User: The target is the flagellar FliJ protein from Photobacterium.

Target sequence: MRRLAVLKTWQLQQQGKFDDLKQSQGQLQQQYQAHQQRLALLEDLPAQYALASGHQTSAMMLKGIGRFRHQVDNLTRLQRQEMALTEVEMRSLNQRLVDQHRQVKMGETVVAKREAVMQQRRDKQEQKMLDELAMQRFVRGR

Starting binder sequence: MNRILEQLIRIVIRVIPDLLDDLGDSGDDDEDDVLGFIAFAIRFVAAFMALVESSEETERRNRRR

All structures and binding effects here are computed predictions, not experimental measurements.

What happens with the binder swaps Met1Trp + Ser26Tyr?

Model: Binder Met1 rests against target Gln37 and Leu41, while Ser26 has no steady partner. The candidate ranks lower than the start, which remains the baseline, the best design so far. It has no reliable modelled placement, so contacts cannot explain the loss.

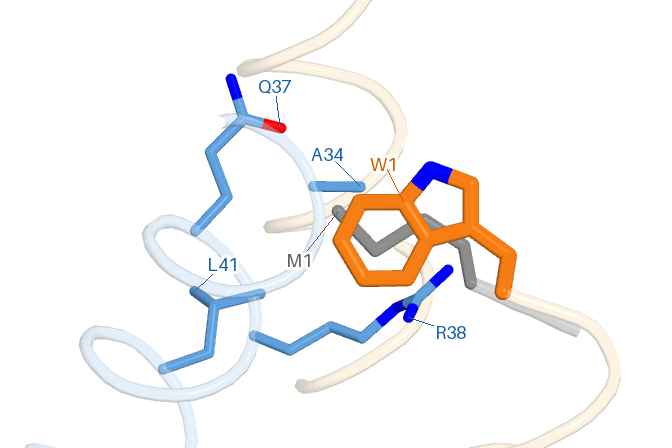
Met1Trp is shown with the old side chain in gray, the new one in orange, and target Ala34, Gln37, Arg38 and Leu41 in blue. Throughout, dashed lines are the polar contacts of just the one model drawn; only those that persist from model to model count as bonds in the text.

User: How about Arg14Gln + Arg43Phe + Leu51Lys?

Model: In the binder, Arg14 hydrogen-bonds to target Gln71, Arg43 makes no lasting contact, and Leu51 lies against target Leu41 and Leu45. The result is a predicted loss, with no dependable binding arrangement. Putting a charged lysine against leucines may be costly, as may disturbing the hydrogen bond.

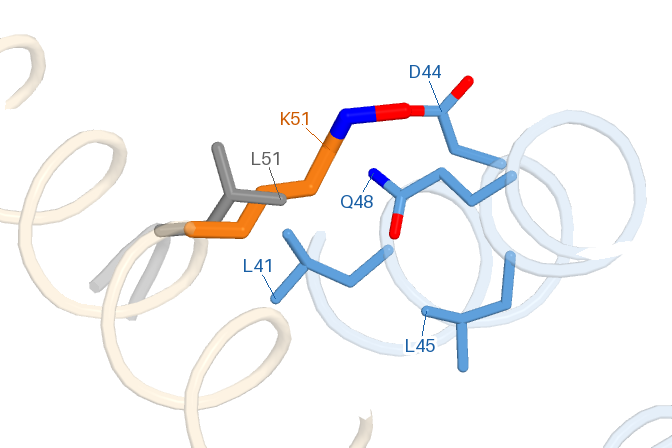
Leu51Lys is shown with target Leu41, Asp44, Leu45 and Gln48.

User: And Ile11His + Asp30Phe?

Model: Ile11, on the binder's first helix, contacts target Phe68, Gln71 and Val72, and Asp30 in the binder's loop grazes target Met60. This candidate is expected to be a weaker binder. Its placement is uncertain, but a polar histidine ring may suit that largely hydrophobic patch poorly.

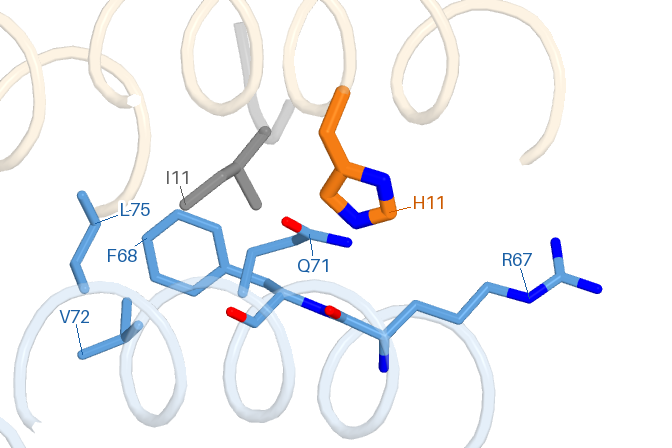
Ile11His appears with target Phe68, Gln71, Val72 and Leu75.

User: What does Asp30Met + Phe48Met do?

Model: Binder Asp30 only brushes target Met60, whereas Phe48, on the binder's second helix, presses on target Leu41 and Leu45. The pair is computed to be unfavorable. No trustworthy complex emerges, leaving the cause open.

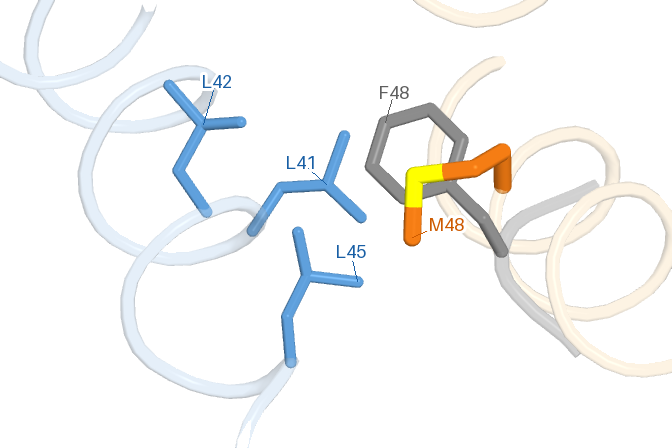
Phe48Met is drawn with target Leu41, Leu42 and Leu45.

User: What about Ile4Tyr + Phe48Val?

Model: Binder Ile4 sits against target Arg38, Leu42 and Gln79, and binder Phe48 against target Leu41 and Leu45. The candidate is predicted to bind worse and cannot be placed reliably. Tyrosine may be too bulky at position 4, though either swap could be responsible.

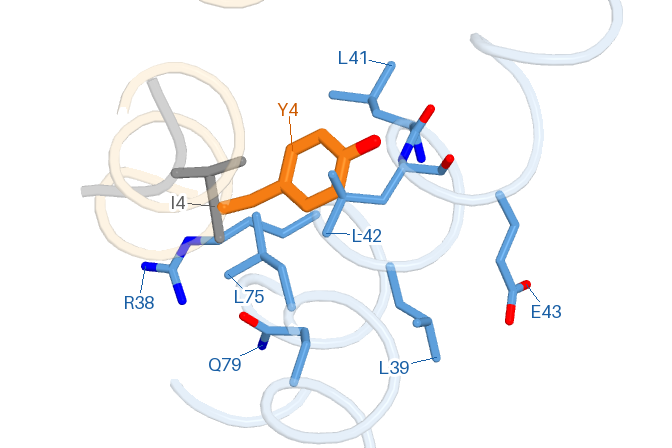
Ile4Tyr, with the variant laid onto the baseline's pose, is shown near target Arg38, Leu42, Leu75 and Gln79.

User: How does Val15Ile + Phe48Ser fare?

Model: Binder Val15 touches target Arg67, and binder Phe48 still covers target Leu41 and Leu45. This is a predicted gain, and both swaps enter the baseline. Ile15 reaches target Phe68 as well as Arg67, while Ser48 hardly meets target Leu45.

Elsewhere, binder Leu8 gains target Leu45, binder Phe44 gains target Gln48, and binder Arg43 hydrogen-bonds to the backbone of target Ala52. Binder Ile11 and Asp18 stop packing against target Val72 and Arg67, respectively. Isoleucine's extra carbon plausibly helps, but so might repacking around the small serine.

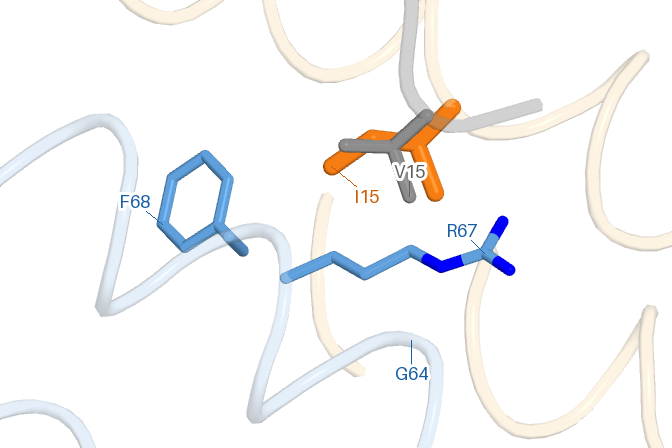
Val15Ile is shown with target Gly64, Arg67 and Phe68.

User: What follows from Asp30Glu + Ser48Phe + Thr58Gln?

Model: Binder Asp30 and Thr58 have no steady partners in this baseline, and Ser48 skims target Leu45. The candidate ranks higher and becomes the baseline.

The binder shifts on the target. The restored Phe48 lies against target Arg38, Leu41 and Leu42, Glu30 meets target Ser58 and Met60, and Gln58 meets target Gln30. Binder Ile4 leaves target Arg38 and Leu42 for Leu75, Leu78 and Gln79, and binder Arg3 is no longer near the like charge of target Arg38. Broader packing and less repulsion may both contribute, with no single swap isolated.

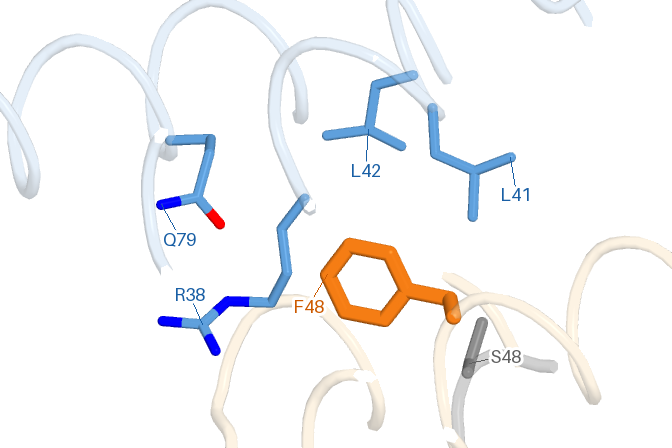
Ser48Phe, with the old binder laid onto the new pose, appears with target Arg38, Leu41, Leu42 and Gln79.

User: And Arg14Gln + Leu23Asp?

Model: Binder Arg14 and Leu23 make only glancing contact with target Gln71 and Met60, respectively. The predicted loss is large. Neither new residue holds a contact, and binder Leu8, Glu30 and Asp33 lose their respective packing against target Phe68, Met60 and Met61. Another negative charge near the binder's already acidic loop might unsettle that region.

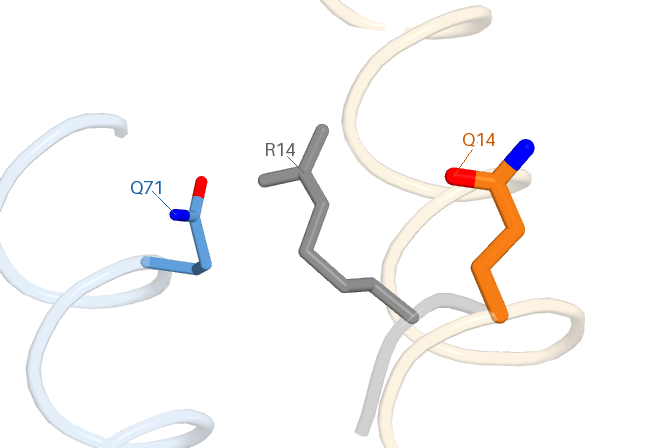
Arg14Gln is drawn with target Gln71.

User: What comes of Ala41Met + Ala47Gln?

Model: These binder alanines scarcely reach the target, Ala41 at target Phe68 and Ala47 at target Leu41. The candidate is expected to be a stronger binder, and both swaps carry forward into the baseline. Met41 settles against target Phe68, while Gln47 contacts target Leu41 and hydrogen-bonds to target Gln48. Binder Glu30 also gains a hydrogen bond to target Ser58. The longer side chains probably fill space the alanines leave empty, with flexible methionine suiting an aromatic ring and glutamine pairing with another amide.

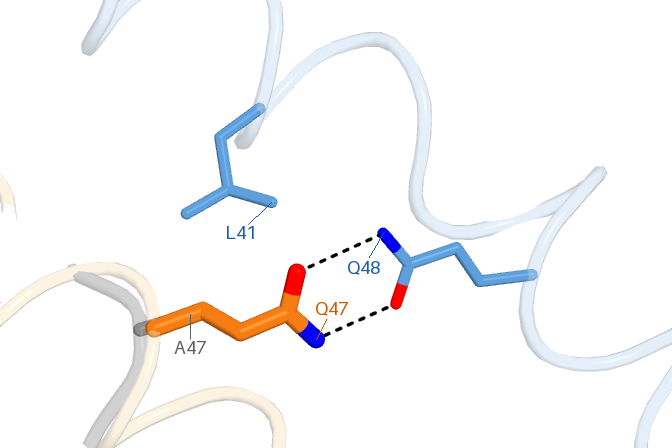
Ala47Gln is shown with target Leu41 and Gln48.

User: How about Gln47Tyr + Phe48Asn + Leu51Met?

Model: All three binder residues touch target Leu41. Gln47 also bonds to target Gln48, Phe48 contacts target Arg38 and Leu42, and Leu51 contacts target Gln37 and Arg38. This candidate ranks far lower, and its position on the target is unresolved. Changing them together likely disrupts the packing around target Leu41.

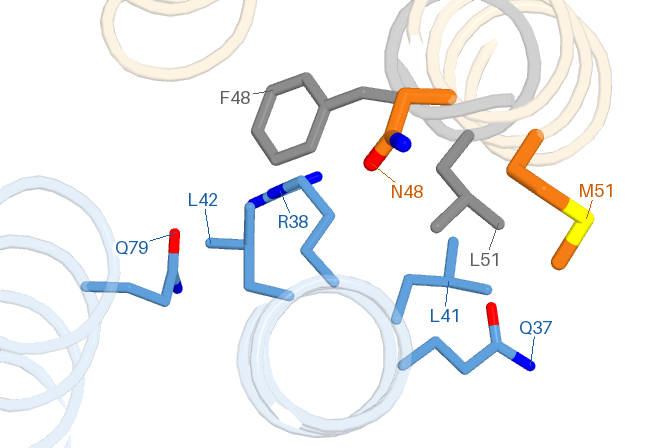
Phe48Asn + Leu51Met appears with target Gln37, Arg38, Leu41 and Leu42.

User: What does Asp18Asn + Asn62His do?

Model: Binder Asp18 forms a salt bridge with target Arg67, and binder Asn62 hydrogen-bonds to target Gln30. Predicted binding is essentially unchanged, so the baseline stays. Asn18 merely brushes target Arg67, His62 grazes target Gln23 and Gln30, and binder Ile15 loses target Arg67. The original polar links seem to add little, perhaps because water competes for them.

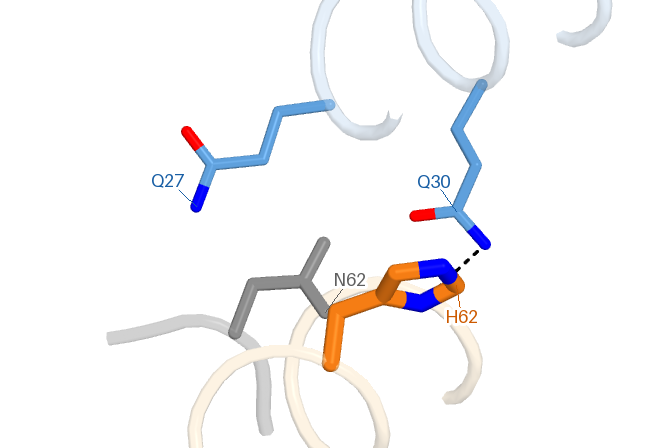
Asn62His is drawn with target Gln27 and Gln30.

User: And Leu23Trp + Phe44Asn + Phe48Asp?

Model: Binder Leu23 skims target Met60. Binder Phe44 lies against target Leu41, Leu42, Leu45 and Gln48, and binder Phe48 against target Arg38, Leu41 and Leu42. The set is computed to be strongly unfavorable, with no credible placement. Replacing both rings with small polar or charged groups probably strips the target's leucines of their hydrophobic cover.

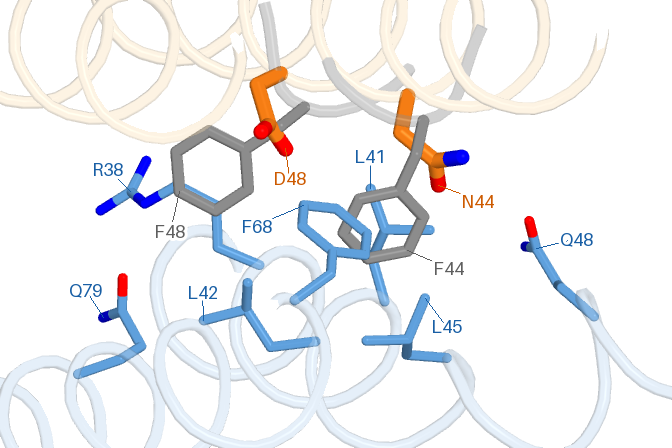
Phe44Asn + Phe48Asp, with the variant laid onto the baseline's pose, is shown with target Arg38, Leu41, Leu42 and Leu45.

User: How does Arg3Pro + Ile11Thr compare?

Model: Binder Arg3 just reaches target Glu82, and binder Ile11 contacts target Phe68, Gln71 and Leu75. The candidate ranks about level with the baseline and is not kept. Pro3 has no steady partner and Thr11 retains only target Gln71, while binder Phe44 picks up target Phe68. That may compensate, and threonine's branched shape resembles isoleucine's.

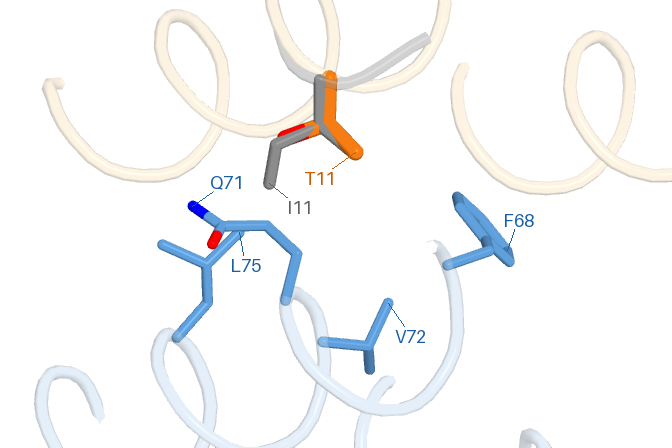
Ile11Thr appears with target Phe68, Gln71, Val72 and Leu75.

User: What about Ile4Tyr + Asp18Lys + Phe44Met?

Model: Binder Ile4 contacts target Leu75, Leu78 and Gln79, binder Asp18 pairs with target Arg67, and binder Phe44 covers target Leu41, Leu42, Leu45 and Gln48. Together the swaps give a predicted loss.

Tyr4 adds a hydrogen bond to target Glu82, Lys18 loses the salt bridge, and Met44 trades target Leu41 and Gln48 for Phe68 and Val72. Binder Leu8 moves from target Phe68 to Leu42, while binder Ile11 and Phe37 lose target Leu75 and Gly64, respectively. Disturbed packing and a positive charge near target Arg67 may outweigh the new bond.

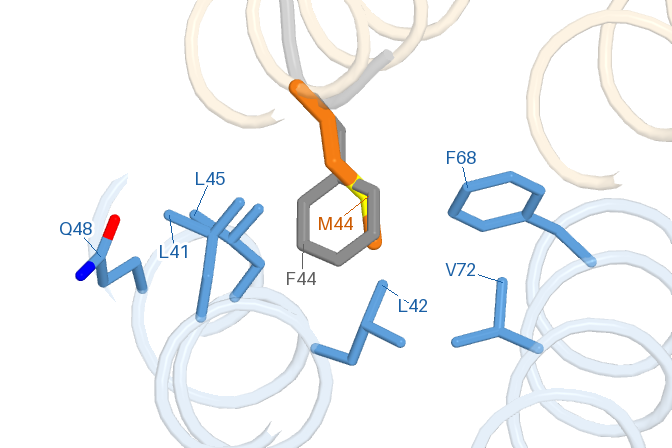
Phe44Met is shown with target Leu41, Leu42, Leu45, Gln48, Phe68 and Val72.

User: And Leu8Met + Ile11Val?

Model: Both binder residues touch target Phe68 and Leu75, and Ile11 also meets target Gln71. There is no clear predicted change, and the baseline holds. Met8 keeps only target Leu75, and Val11 only target Gln71. The lost packing may be dispensable because other binder residues also cover target Phe68.

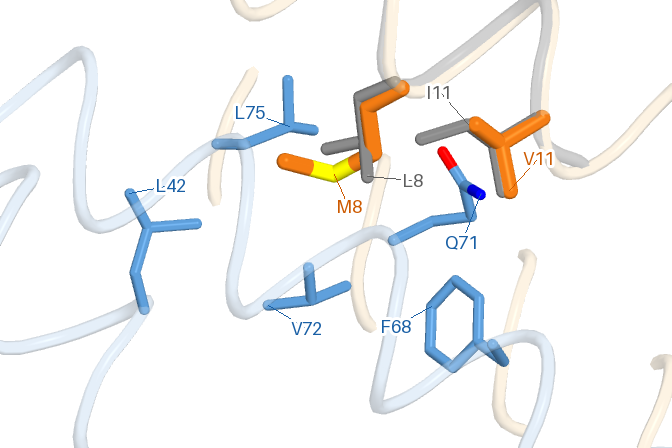
Leu8Met + Ile11Val is drawn with target Phe68, Gln71, Val72 and Leu75.

User: What happens with Ile4Phe + Ile11Leu + Asn62Gly?

Model: Binder Ile4 rests on target Leu75, Leu78 and Gln79, and binder Ile11 on target Phe68, Gln71 and Leu75. Binder Asn62 bonds to target Gln30. The candidate is predicted to bind worse.

Phe4 loses target Gln79, Leu11 contacts target Arg67 and Gln71, and Gly62 gives up the hydrogen bond. Despite new contacts elsewhere with target Gln71 and Gln79, binder Gln7 loses target Leu75, binder Ile15 loses target Phe68, and binder Asp18 loses its salt bridge. The altered shapes may seat the first helix less well.

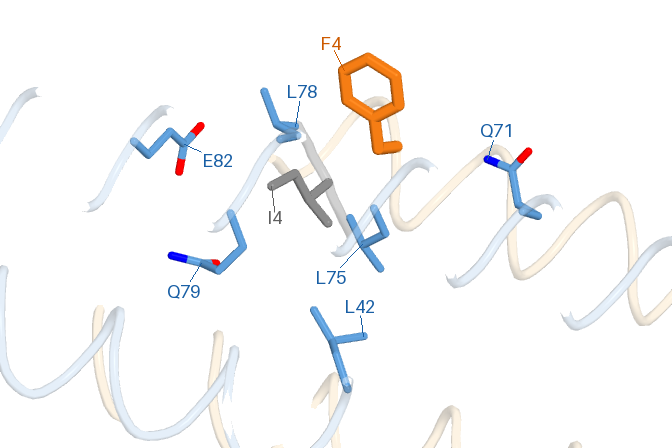
Ile4Phe appears with target Leu75, Leu78, Gln79 and Glu82.

User: How about Arg3Leu + Leu51Tyr + Arg65Gln?

Model: Binder Arg3 grazes target Glu82, binder Arg65 has no lasting contact, and binder Leu51 fits against target Gln37, Arg38 and Leu41. This one ranks lower. Tyr51 loses target Arg38, while Leu3 and Gln65 find no steady partners. A poorer fit at position 51 is plausible, though removing the arginines also changes the binder's charge.

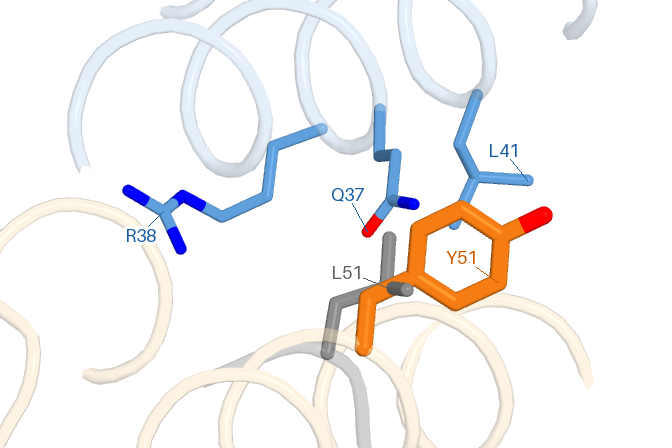
Leu51Tyr is shown with target Gln37, Arg38 and Leu41.

User: What does Phe44Val + Leu51Trp do?

Model: Both binder residues contact target Leu41, with Phe44 extending to target Leu42, Leu45 and Gln48, and Leu51 to target Gln37 and Arg38. A much weaker binder is expected, and no reliable complex is found. Both replacements are hydrophobic, which suggests that size matters: valine may leave a gap, and tryptophan may crowd its site.

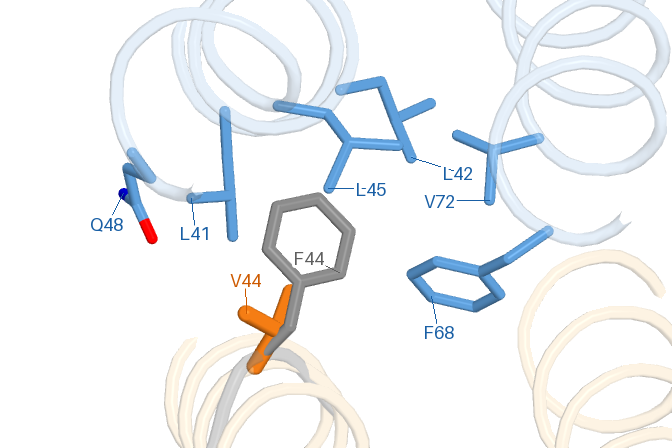
Phe44Val, with the variant laid onto the baseline's pose, is drawn with target Leu41, Leu42, Leu45 and Gln48.

User: And Ile4His + Leu51His?

Model: Binder Ile4 lies against target Leu75, Leu78 and Gln79, and binder Leu51 against target Gln37, Arg38 and Leu41. The outcome is a large predicted loss. His4 loses target Gln79 and His51 loses target Arg38. Binder Gln7 and Ile11 come away from target Leu75, and Ile11 from target Phe68 too, although binder Leu19 and Phe44 gain target Met60 and Phe68, respectively. Flat, polar histidines probably substitute poorly for aliphatic side chains beside the target's leucines.

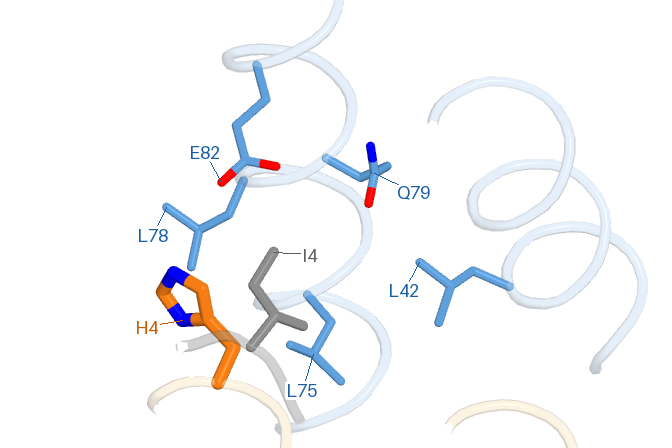
Ile4His appears with target Leu75, Leu78, Gln79 and Glu82.

User: Which design is best overall?

Model: It is the baseline carrying Val15Ile + Asp30Glu + Ala41Met + Ala47Gln + Thr58Gln, with binder Phe48 restored. It is predicted to bind far better than the start, and its interface is modelled with confidence.

Final sequence: MNRILEQLIRIVIRIIPDLLDDLGDSGDDEEDDVLGFIAFMIRFVAQFMALVESSEEQERRNRRR

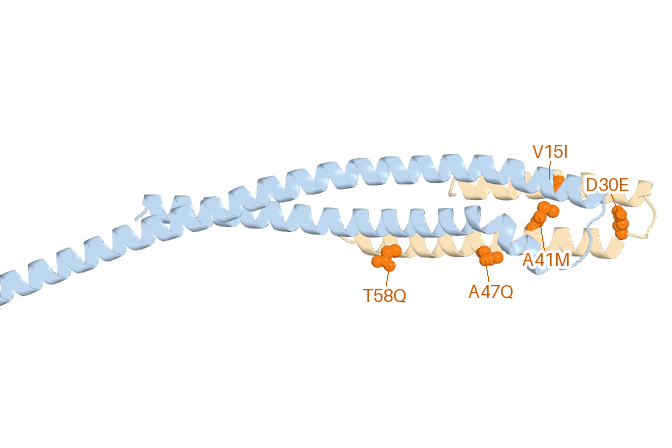
The whole final complex shows the target in pale blue and the binder in pale orange, with side chains that differ from the start as orange spheres.

User: What does this target want from a binder?

Model: The predictions favor well-fitted hydrophobic packing along the target's helices, though swaps come in groups and individual roles are inferred. Around target Leu41, Leu42 and Leu45, they favor binder Phe44, Phe48 and Leu51, with Phe40 alongside. Position 48 has some latitude, since serine there accompanies a gain before the binder shifts. Around target Phe68, they favor the longer reach of binder Ile15 and Met41, joining Leu8, Val12 and Phe37. Target Leu75 and Leu78 suit the aliphatic binder Ile4.

At the edges, the predictions favor polar side chains long enough to reach a partner: binder Glu30 for target Ser58, and binder Gln47 for target Gln48. Binder position 11 appears to tolerate valine or threonine, branched like its isoleucine, and the polar links from binder Asp18 and Asn62 look optional.

The binder changes to avoid, each seen only in lower-ranking candidates, are rings at position 4, replacing Phe44 or Leu51, and disturbing Arg14 or Leu23 despite their light contacts. An added hydrogen bond is not expected to help much if the surrounding packing suffers.